Tuning a nanobody against a Cladophialophora ABM domain protein

The target is an ABM domain-containing protein from the fungus Cladophialophora. The site combines a helical surface, where hydrophobic and charged side chains mix, with a strand rich in charged residues and the loop that follows it.

Target sequence: MSKALQIPHEGITFHVTYKIDPSNVDKFIEALRPAWEATCNMPECIYFDVFHFSSEPGTFRITEVWNRDMEWIEENHVAKDHYQRYRNAIGSIVLKREFEILDRLQKWSIVKKGYLEGSVKTKDEL

The binder is a nanobody with three binding loops, CDR1 to CDR3, and it starts as: QVQLQESGGGVVGPGGSLRLACAFSGRFFWMYAIAWFRQTPGEERDFVAAINSSGEDTSYGDFVEGRFTITRDNAKNTVNLQMNFLKPEDTADYYCAASYDMRRLTRLRYWGQGTQVTVSS

Here is the predicted structure of the unmutated complex.
């Protein structure tokens, strides 16, 4: 692999994409909130963000970066009540689920100071 | 902790049918895509079919062209490969494998031991 594509050895990065009927978006968000809160308290989850596809109402993408591998995540996150409740709550409303493991090119990453604190606003903050 | 076990192989005449099963033992079967591969002695494994974790996306190797159907049963933790119109060229060891990402079949973490399919003329 070229030097430009030297990929970090540790951890895992993935996308999970959910297709939800637009009528069930509120149910999805309500189910996600407690799972998100629990994940925020896990120091092993380094990055977590939630996106909605403006061109595809009801389609959401969650991007996660962990400093642990998938086996650890299964035992310490997926197996726990916070995740099981989430899985059970969304099981009947998810039309499609895609999971993609990605190789992070860390040298290309940037996060502006203050972004997570709300000091950098997006245009359409409603 | 994840283990895969194939079954359903055997001997059949040309034009016959077999149904292979891949039994998954372990937690969180619903997170895994499952793929079938086949191998003849001295050759590389050929991709046969794959099914994503939720079951709505399937993919098949070119040589399958409508003869095989992959399905999954998340209640029974199984994936089945229905093989119809079998030809002598389908004779091989058939393996199932598991991955989190259907598109990254080259990163398959778990493999079964295989089941032999023989199509005798």
């Amino acid at each position: 692999m070229s030097k430009a594509l030297q990929i970090p050895h540790e951890g895992i990065t993935f996308h999970v994409t959910y297709k939800i009927d637009p009528s069930n978006v509120d149910k999805f968000i309500e189910a996600l909130r407690p799972a998100w809160e629990a994940t925020c308290n896990m120091p092993e989850c380094i990055y977590f963000d939630v996106f909605h596809f403006s061109s595809e109402p009801g389609t959401f993408r969650i991007t996660e970066v962990w400093n642990r591998d998938m086996e650890w995540i299964e035992e310490n996150h997926v197996a726990k009540d916070h995740y099981q409740r989430y899985r059970n709550a969304i099981g009947s409303i998810v039309l499609k689920r895609e999971f993609e493991i990605l190789d992070r090119l860390q040298k290309w990453s940037i996060v502006k100071k203050g972004y997570l604190e709300g000091s950098v606003k997006t245009k359409d903050e409603l | 902790q994840v283990q895969l076990q194939e079954s359903g192989g055997g001997v059949v005449g040309p034009g016959g049918s077999l149904r292979l099963a891949c039994a998954f033992s372990g937690r969180f079967f619903w997170m895994y895509a499952i793929a079938w591969f086949r191998q003849t002695p001295g050759e590389e494994r050929d991709f046969v079919a794959a099914i994503n974790s939720s079951g709505e996306d399937t993919s098949y190797g070119d040589f399958v062209e409508g003869r095989f159907t992959i399905t999954r049963d998340n209640a029974k933790n199984t994936v089945n490969l229905q093989m119809n119109f079998l030809k002598p060229e389908d004779t091989a060891d058939y393996y199932c494998a598991a991955s989190y990402d259907m598109r990254r079949l080259t990163r398959l973490r778990y493999w079964g031991q295989g089941t032999q399919v023989t199509v005798s003329s």

Residues are numbered sequentially along each chain, not by an antibody scheme. All structures and binding outcomes here come from computational prediction rather than measurement.

What happens when the nanobody takes Trp30Asp in CDR1 and Ser99Ala in CDR3? It is predicted to bind more weakly than the starting design, which remains the current lead. Trp30 rests against the target's Val78, Tyr83 and Arg87, whereas Ser99 has no steady partner. The variant cannot be placed reliably, but a small, charged aspartate seems a poor substitute for a broad ring.

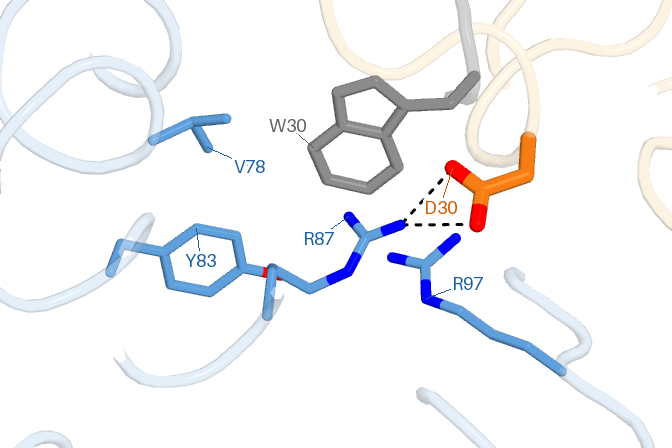
Trp30Asp near target Val78, Tyr83 and Arg87, with the old side chain gray, the new one orange and target residues blue. Only one of the repeated predictions is pictured each time, with dashes for its possible hydrogen bonds; the discussion ignores those that don't recur across predictions.

How do Phe28Tyr, Ser53Arg and Arg103Glu, one in each loop, fare together? The modelled interaction gets far weaker. In the current lead, Phe28 lies against target Glu74, Val78 and Ala79, Ser53 grazes target Arg97, and Arg103 forms a salt bridge with target Glu100. The new contacts are uncertain, though two of the mutations could bring like charges together.

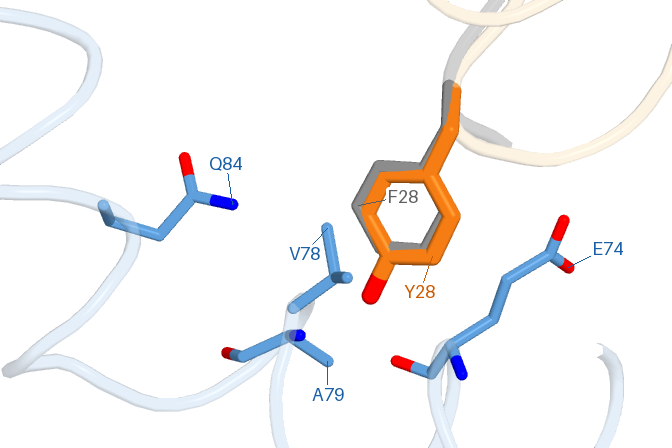
Phe28Tyr, overlaid on the earlier pose, beside target Glu74, Val78 and Ala79.

What about two phenylalanines, Tyr32Phe in CDR1 and Ser53Phe in CDR2? This variant is predicted to bind far worse, and its position is unresolved. It lacks the hydroxyl with which Tyr32 hydrogen-bonds to target Glu74, and it adds bulk near target Arg97. Either could be responsible.

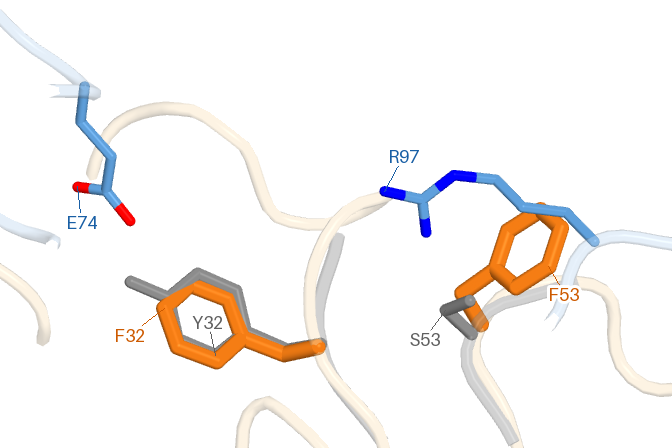
Ser53Phe and Tyr32Phe, overlaid on the earlier pose, with target Glu74 and Arg97.

Where does Phe28Arg in CDR1 with Arg104Trp in CDR3 take the design? The pair is strongly disfavored by the calculation. One mutation replaces a ring on the target's helical surface with a flexible, charged chain, and the other may disturb the hydrogen bond from Arg104 to the backbone of target Ile101. No dependable arrangement emerges to show what replaces these contacts.

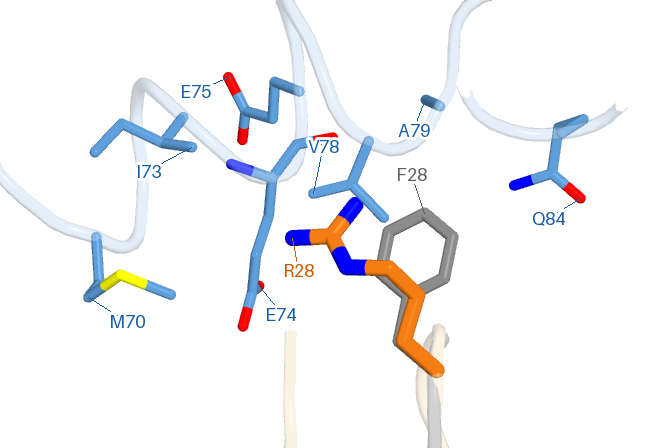
Phe28Arg, overlaid on the earlier pose, near target Glu74, Val78 and Ala79.

What do Ile34Met in CDR1 and Leu108Ala in CDR3 do? They are predicted to boost binding greatly, and this variant becomes the current lead. Neither position touches the target steadily, before or after, so their own contacts do not explain the gain. Elsewhere, binder Asp101 and Arg104 now nestle against target Ile101, which suggests that one or both mutations let CDR3 settle differently.

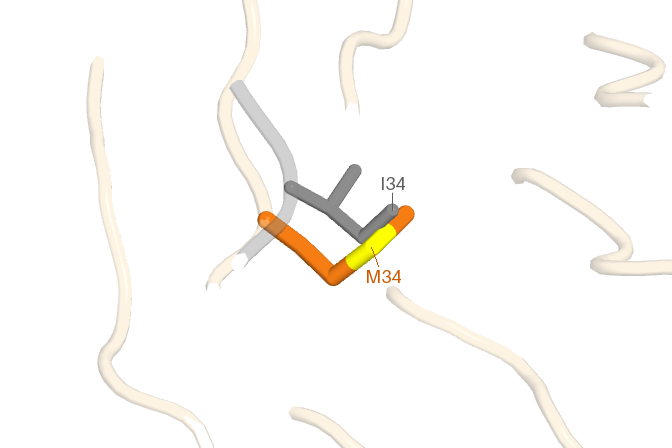
Ile34Met, with no target residue close enough to be drawn.

How does this lead respond to Ser54Asp and Glu56Val in CDR2, plus Arg103Asn in CDR3? The variant is predicted to bind more tightly, and all three mutations carry forward. Ser54 only brushes target Lys96 and Arg97, whereas Asp54 hydrogen-bonds to the Arg97 backbone. Val56 leans on target Lys96 as the glutamate did, plausibly using the lysine's hydrocarbon stem. Asn103 gives up the salt bridge to target Glu100 and scarcely reaches it, so that bridge appears dispensable in this combination.

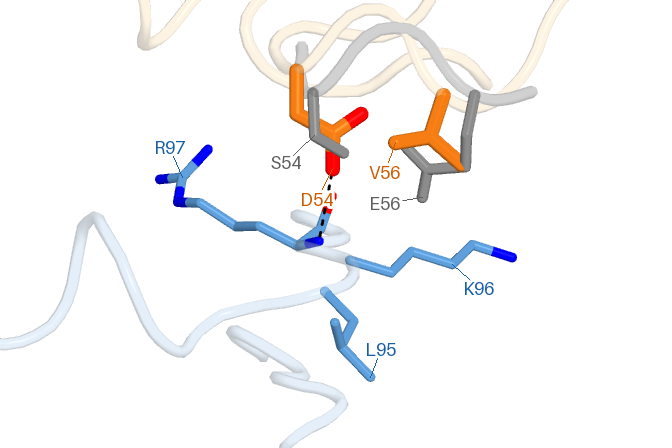
Glu56Val and Ser54Asp beside target Leu95, Lys96 and Arg97.

What follows from Tyr32Asp, Val56Tyr and Arg109Lys, spread across the three loops? Predicted binding is far weaker than for the current lead, with no trustworthy placement. Asp32 would offer target Glu74 a like charge in place of a hydrogen bond, a plausible cause. However, the Val56 contact with target Lys96 and the Arg109 salt bridge to target Glu71 are also at stake.

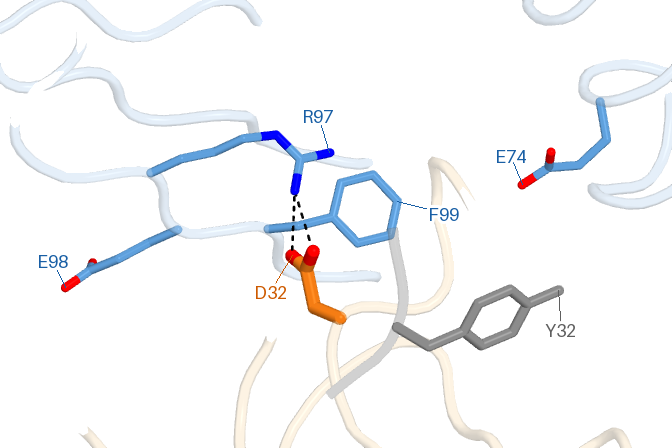
Tyr32Asp with target Glu74, Arg97, Glu98 and Phe99.

And if Phe28Arg and Trp30Tyr in CDR1 accompany Arg104Ile in CDR3? The calculation heavily disfavors the variant and leaves its contacts undefined. Both rings that flank target Val78 change at once. Isoleucine also cannot reproduce the polar work of Arg104, which in the current lead hydrogen-bonds to target Ile101 and forms a salt bridge with target Asp103.

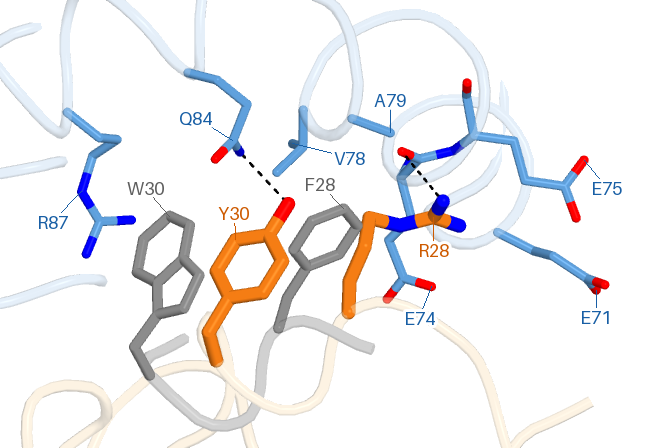
Phe28Arg and Trp30Tyr near target Glu74, Val78, Ala79 and Arg87.

What is the effect of Met31Leu in CDR1, Asn52Ser in CDR2 and Arg109Lys in CDR3? The modelled interaction gets stronger, making this the current lead. Met31 lies against target Val78, while the branched Leu31 meets target Glu74 instead. Ser52 drops the asparagine's faint contact with target Arg97 and Glu98, and Lys109 keeps the salt bridge to target Glu71. No single mutation can take the credit, but lysine now looks an unlikely cause of the earlier loss alongside Tyr32Asp and Val56Tyr.

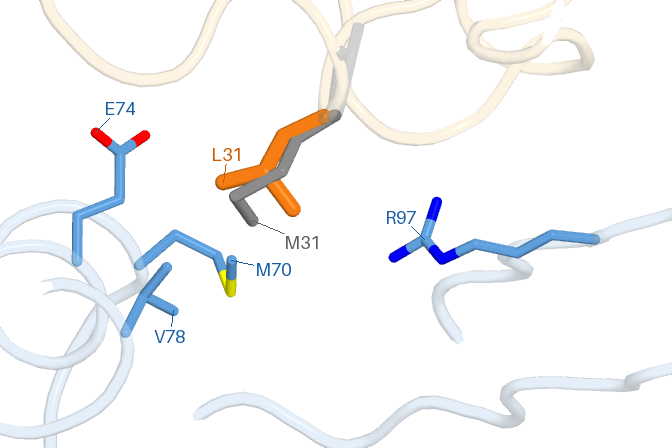
Met31Leu among target Met70, Glu74, Val78 and Arg97.

How does Arg27Ile in CDR1 combine with Tyr100Leu and Tyr110His in CDR3? The set is predicted to diminish binding sharply. In the current lead, Tyr100 fits against target Met70, Glu74 and Phe99 and hydrogen-bonds to Glu74, Tyr110 hydrogen-bonds to target Glu71, and Arg27 only skims the surface. The variant's geometry is uncertain, but losing the tyrosines seems the likelier problem.

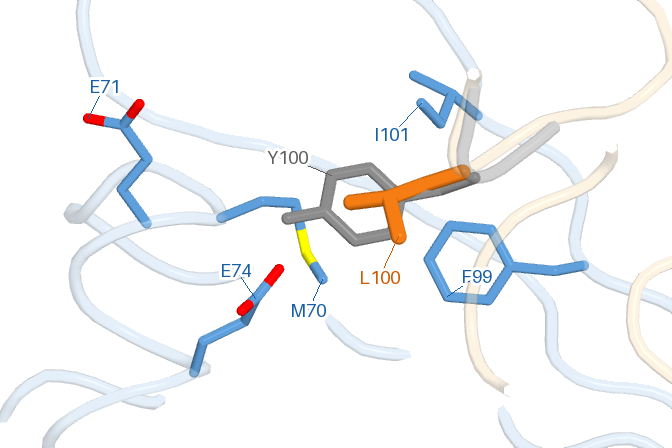
Tyr100Leu, overlaid on the earlier pose, with target Met70, Glu74 and Phe99.

What comes of a smaller side chain in each loop, through Leu31Val, Asp57Gly and Asp101Ser? The variant is predicted to bind much more weakly and finds no clear position. Glycine cannot make the Asp57 salt bridge to target Lys96, although it also removes a like charge near target Glu98. The other mutations may loosen the fit of Leu31 against target Glu74, and of Asp101 against target Glu100 and Ile101, including its hydrogen bond to the Ile101 backbone.

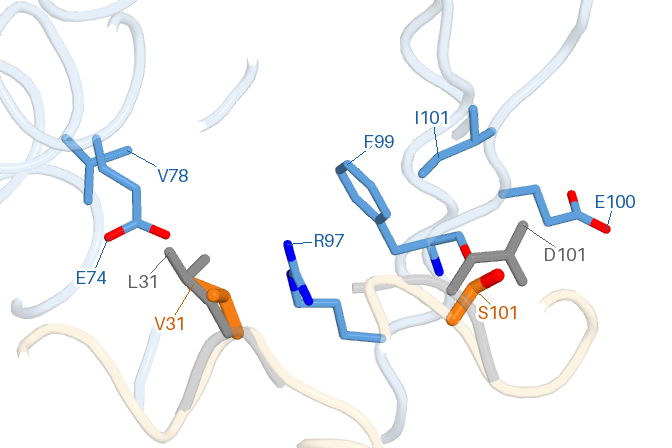
Asp101Ser and Leu31Val, overlaid on the earlier pose, with target Glu74, Glu100 and Ile101.

What if CDR3 alone changes, with Tyr100Asn, Asn103Asp and Arg104His? Modelled binding is much worse, and the new contacts cannot be read reliably. Asparagine lacks the ring that meets target Met70 and Phe99, while the shorter, mostly neutral histidine is unlikely to keep the bridge to target Asp103. The binder's own Asn103 has no steady contact to lose.

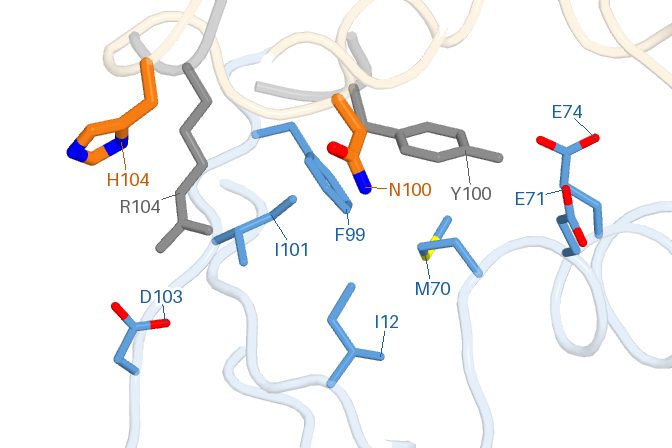
Tyr100Asn and Arg104His, overlaid on the earlier pose, with target Met70, Phe99, Ile101 and Asp103.

How does Tyr100Asn behave with Arg104Trp in the same loop and Phe28Tyr in CDR1? This variant is predicted to bind far worse than the current lead. It has no settled placement, and tryptophan brings bulk without the charge that pairs with target Asp103. Each mutation has already appeared in a disfavored variant, but never alone, so the blame cannot be divided.

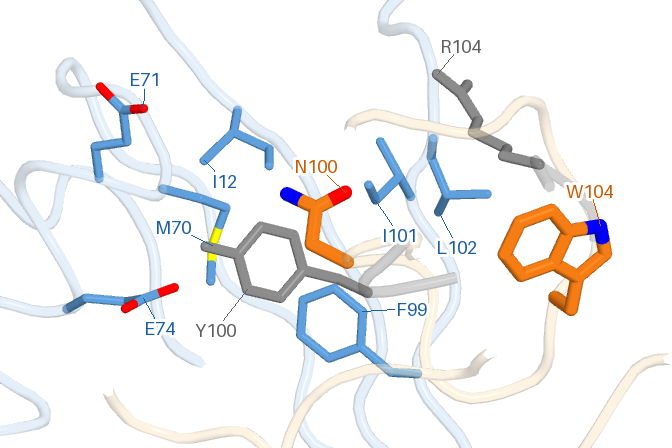
Tyr100Asn and Arg104Trp, overlaid on the earlier pose, near target Glu74, Phe99 and Ile101.

What do the nonpolar replacements Leu31Ala, Val56Leu and Tyr100Phe, one per loop, produce? The modelled interaction becomes far weaker, with the pose in doubt. Phe100 keeps a ring but loses the hydroxyl that can bond to target Glu74, and Ala31 offers that same glutamate less surface. A ring alone may be insufficient, though the larger Leu56 near target Lys96 could also contribute.

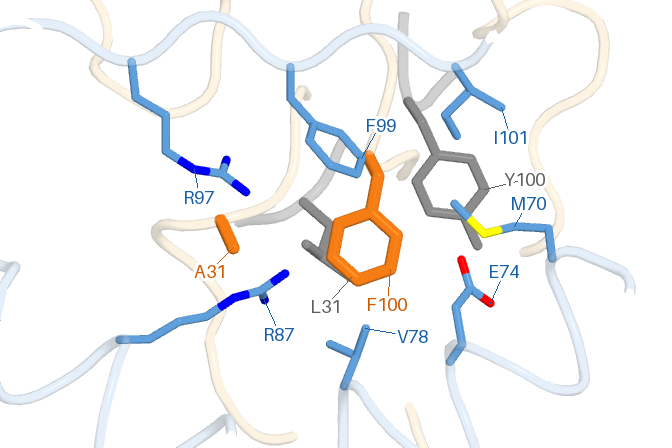
Tyr100Phe and Leu31Ala with target Met70, Glu74, Val78 and Phe99.

What happens with Phe28Tyr and Tyr32Thr in CDR1 and Tyr100Arg in CDR3? The calculation strongly disfavors them, and the current lead stands. Both tyrosines that hydrogen-bond to target Glu74 are gone. Arginine could in principle pair with that glutamate, but no convincing complex appears, so complementary charge seems not to be enough here.

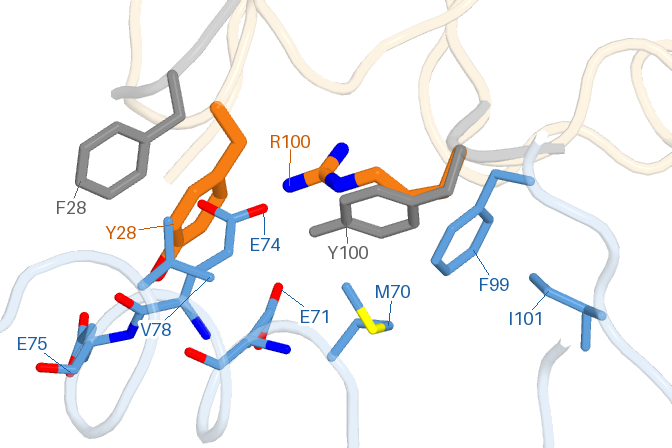
Phe28Tyr and Tyr100Arg, overlaid on the earlier pose, near target Met70, Glu74, Val78 and Phe99.

The best design overall carries Met31Leu, Ile34Met, Asn52Ser, Ser54Asp, Glu56Val, Arg103Asn, Leu108Ala and Arg109Lys, and it is predicted to bind far more tightly than the start.

Its sequence is: QVQLQESGGGVVGPGGSLRLACAFSGRFFWLYAMAWFRQTPGEERDFVAAISSDGVDTSYGDFVEGRFTITRDNAKNTVNLQMNFLKPEDTADYYCAASYDMNRLTRAKYWGQGTQVTVSS

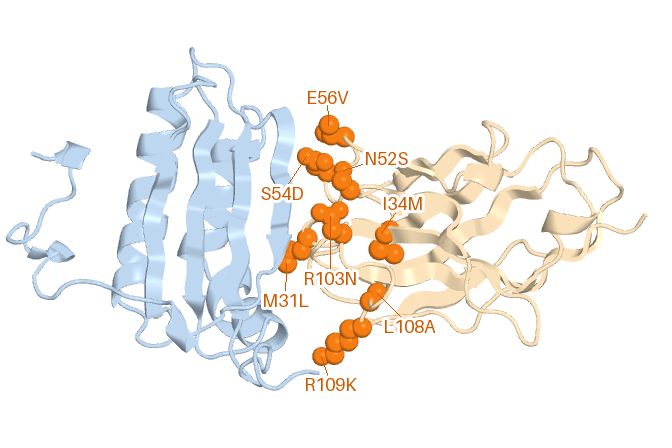
The whole final complex, with the target pale blue, the binder pale orange and side chains that differ from the start as orange spheres.

On the target's helical surface, the predictions favor a binder with aromatic Phe28 and Trp30 around target Val78, and with Leu31 and the hydrogen-bonding Tyr32 and Tyr100 around target Glu74. A positive side chain at binder position 109 joins Tyr110 in meeting target Glu71.

Along the strand, they favor small polar Ser53 and Asp54 bonding to target Arg97, with Val56 and acidic Asp57 at target Lys96. Binder Asp101 and Arg104 hold the backbone of target Ile101, and the arginine also pairs with target Asp103. Away from direct contact, Met34 and Ala108 are favored as a pair.

The predictions argue against combinations that strip the interface rings or their hydroxyls, replace binder Arg104, or put an acid opposite the target's glutamates. Because every variant changes several residues, these preferences remain inferences for any single position.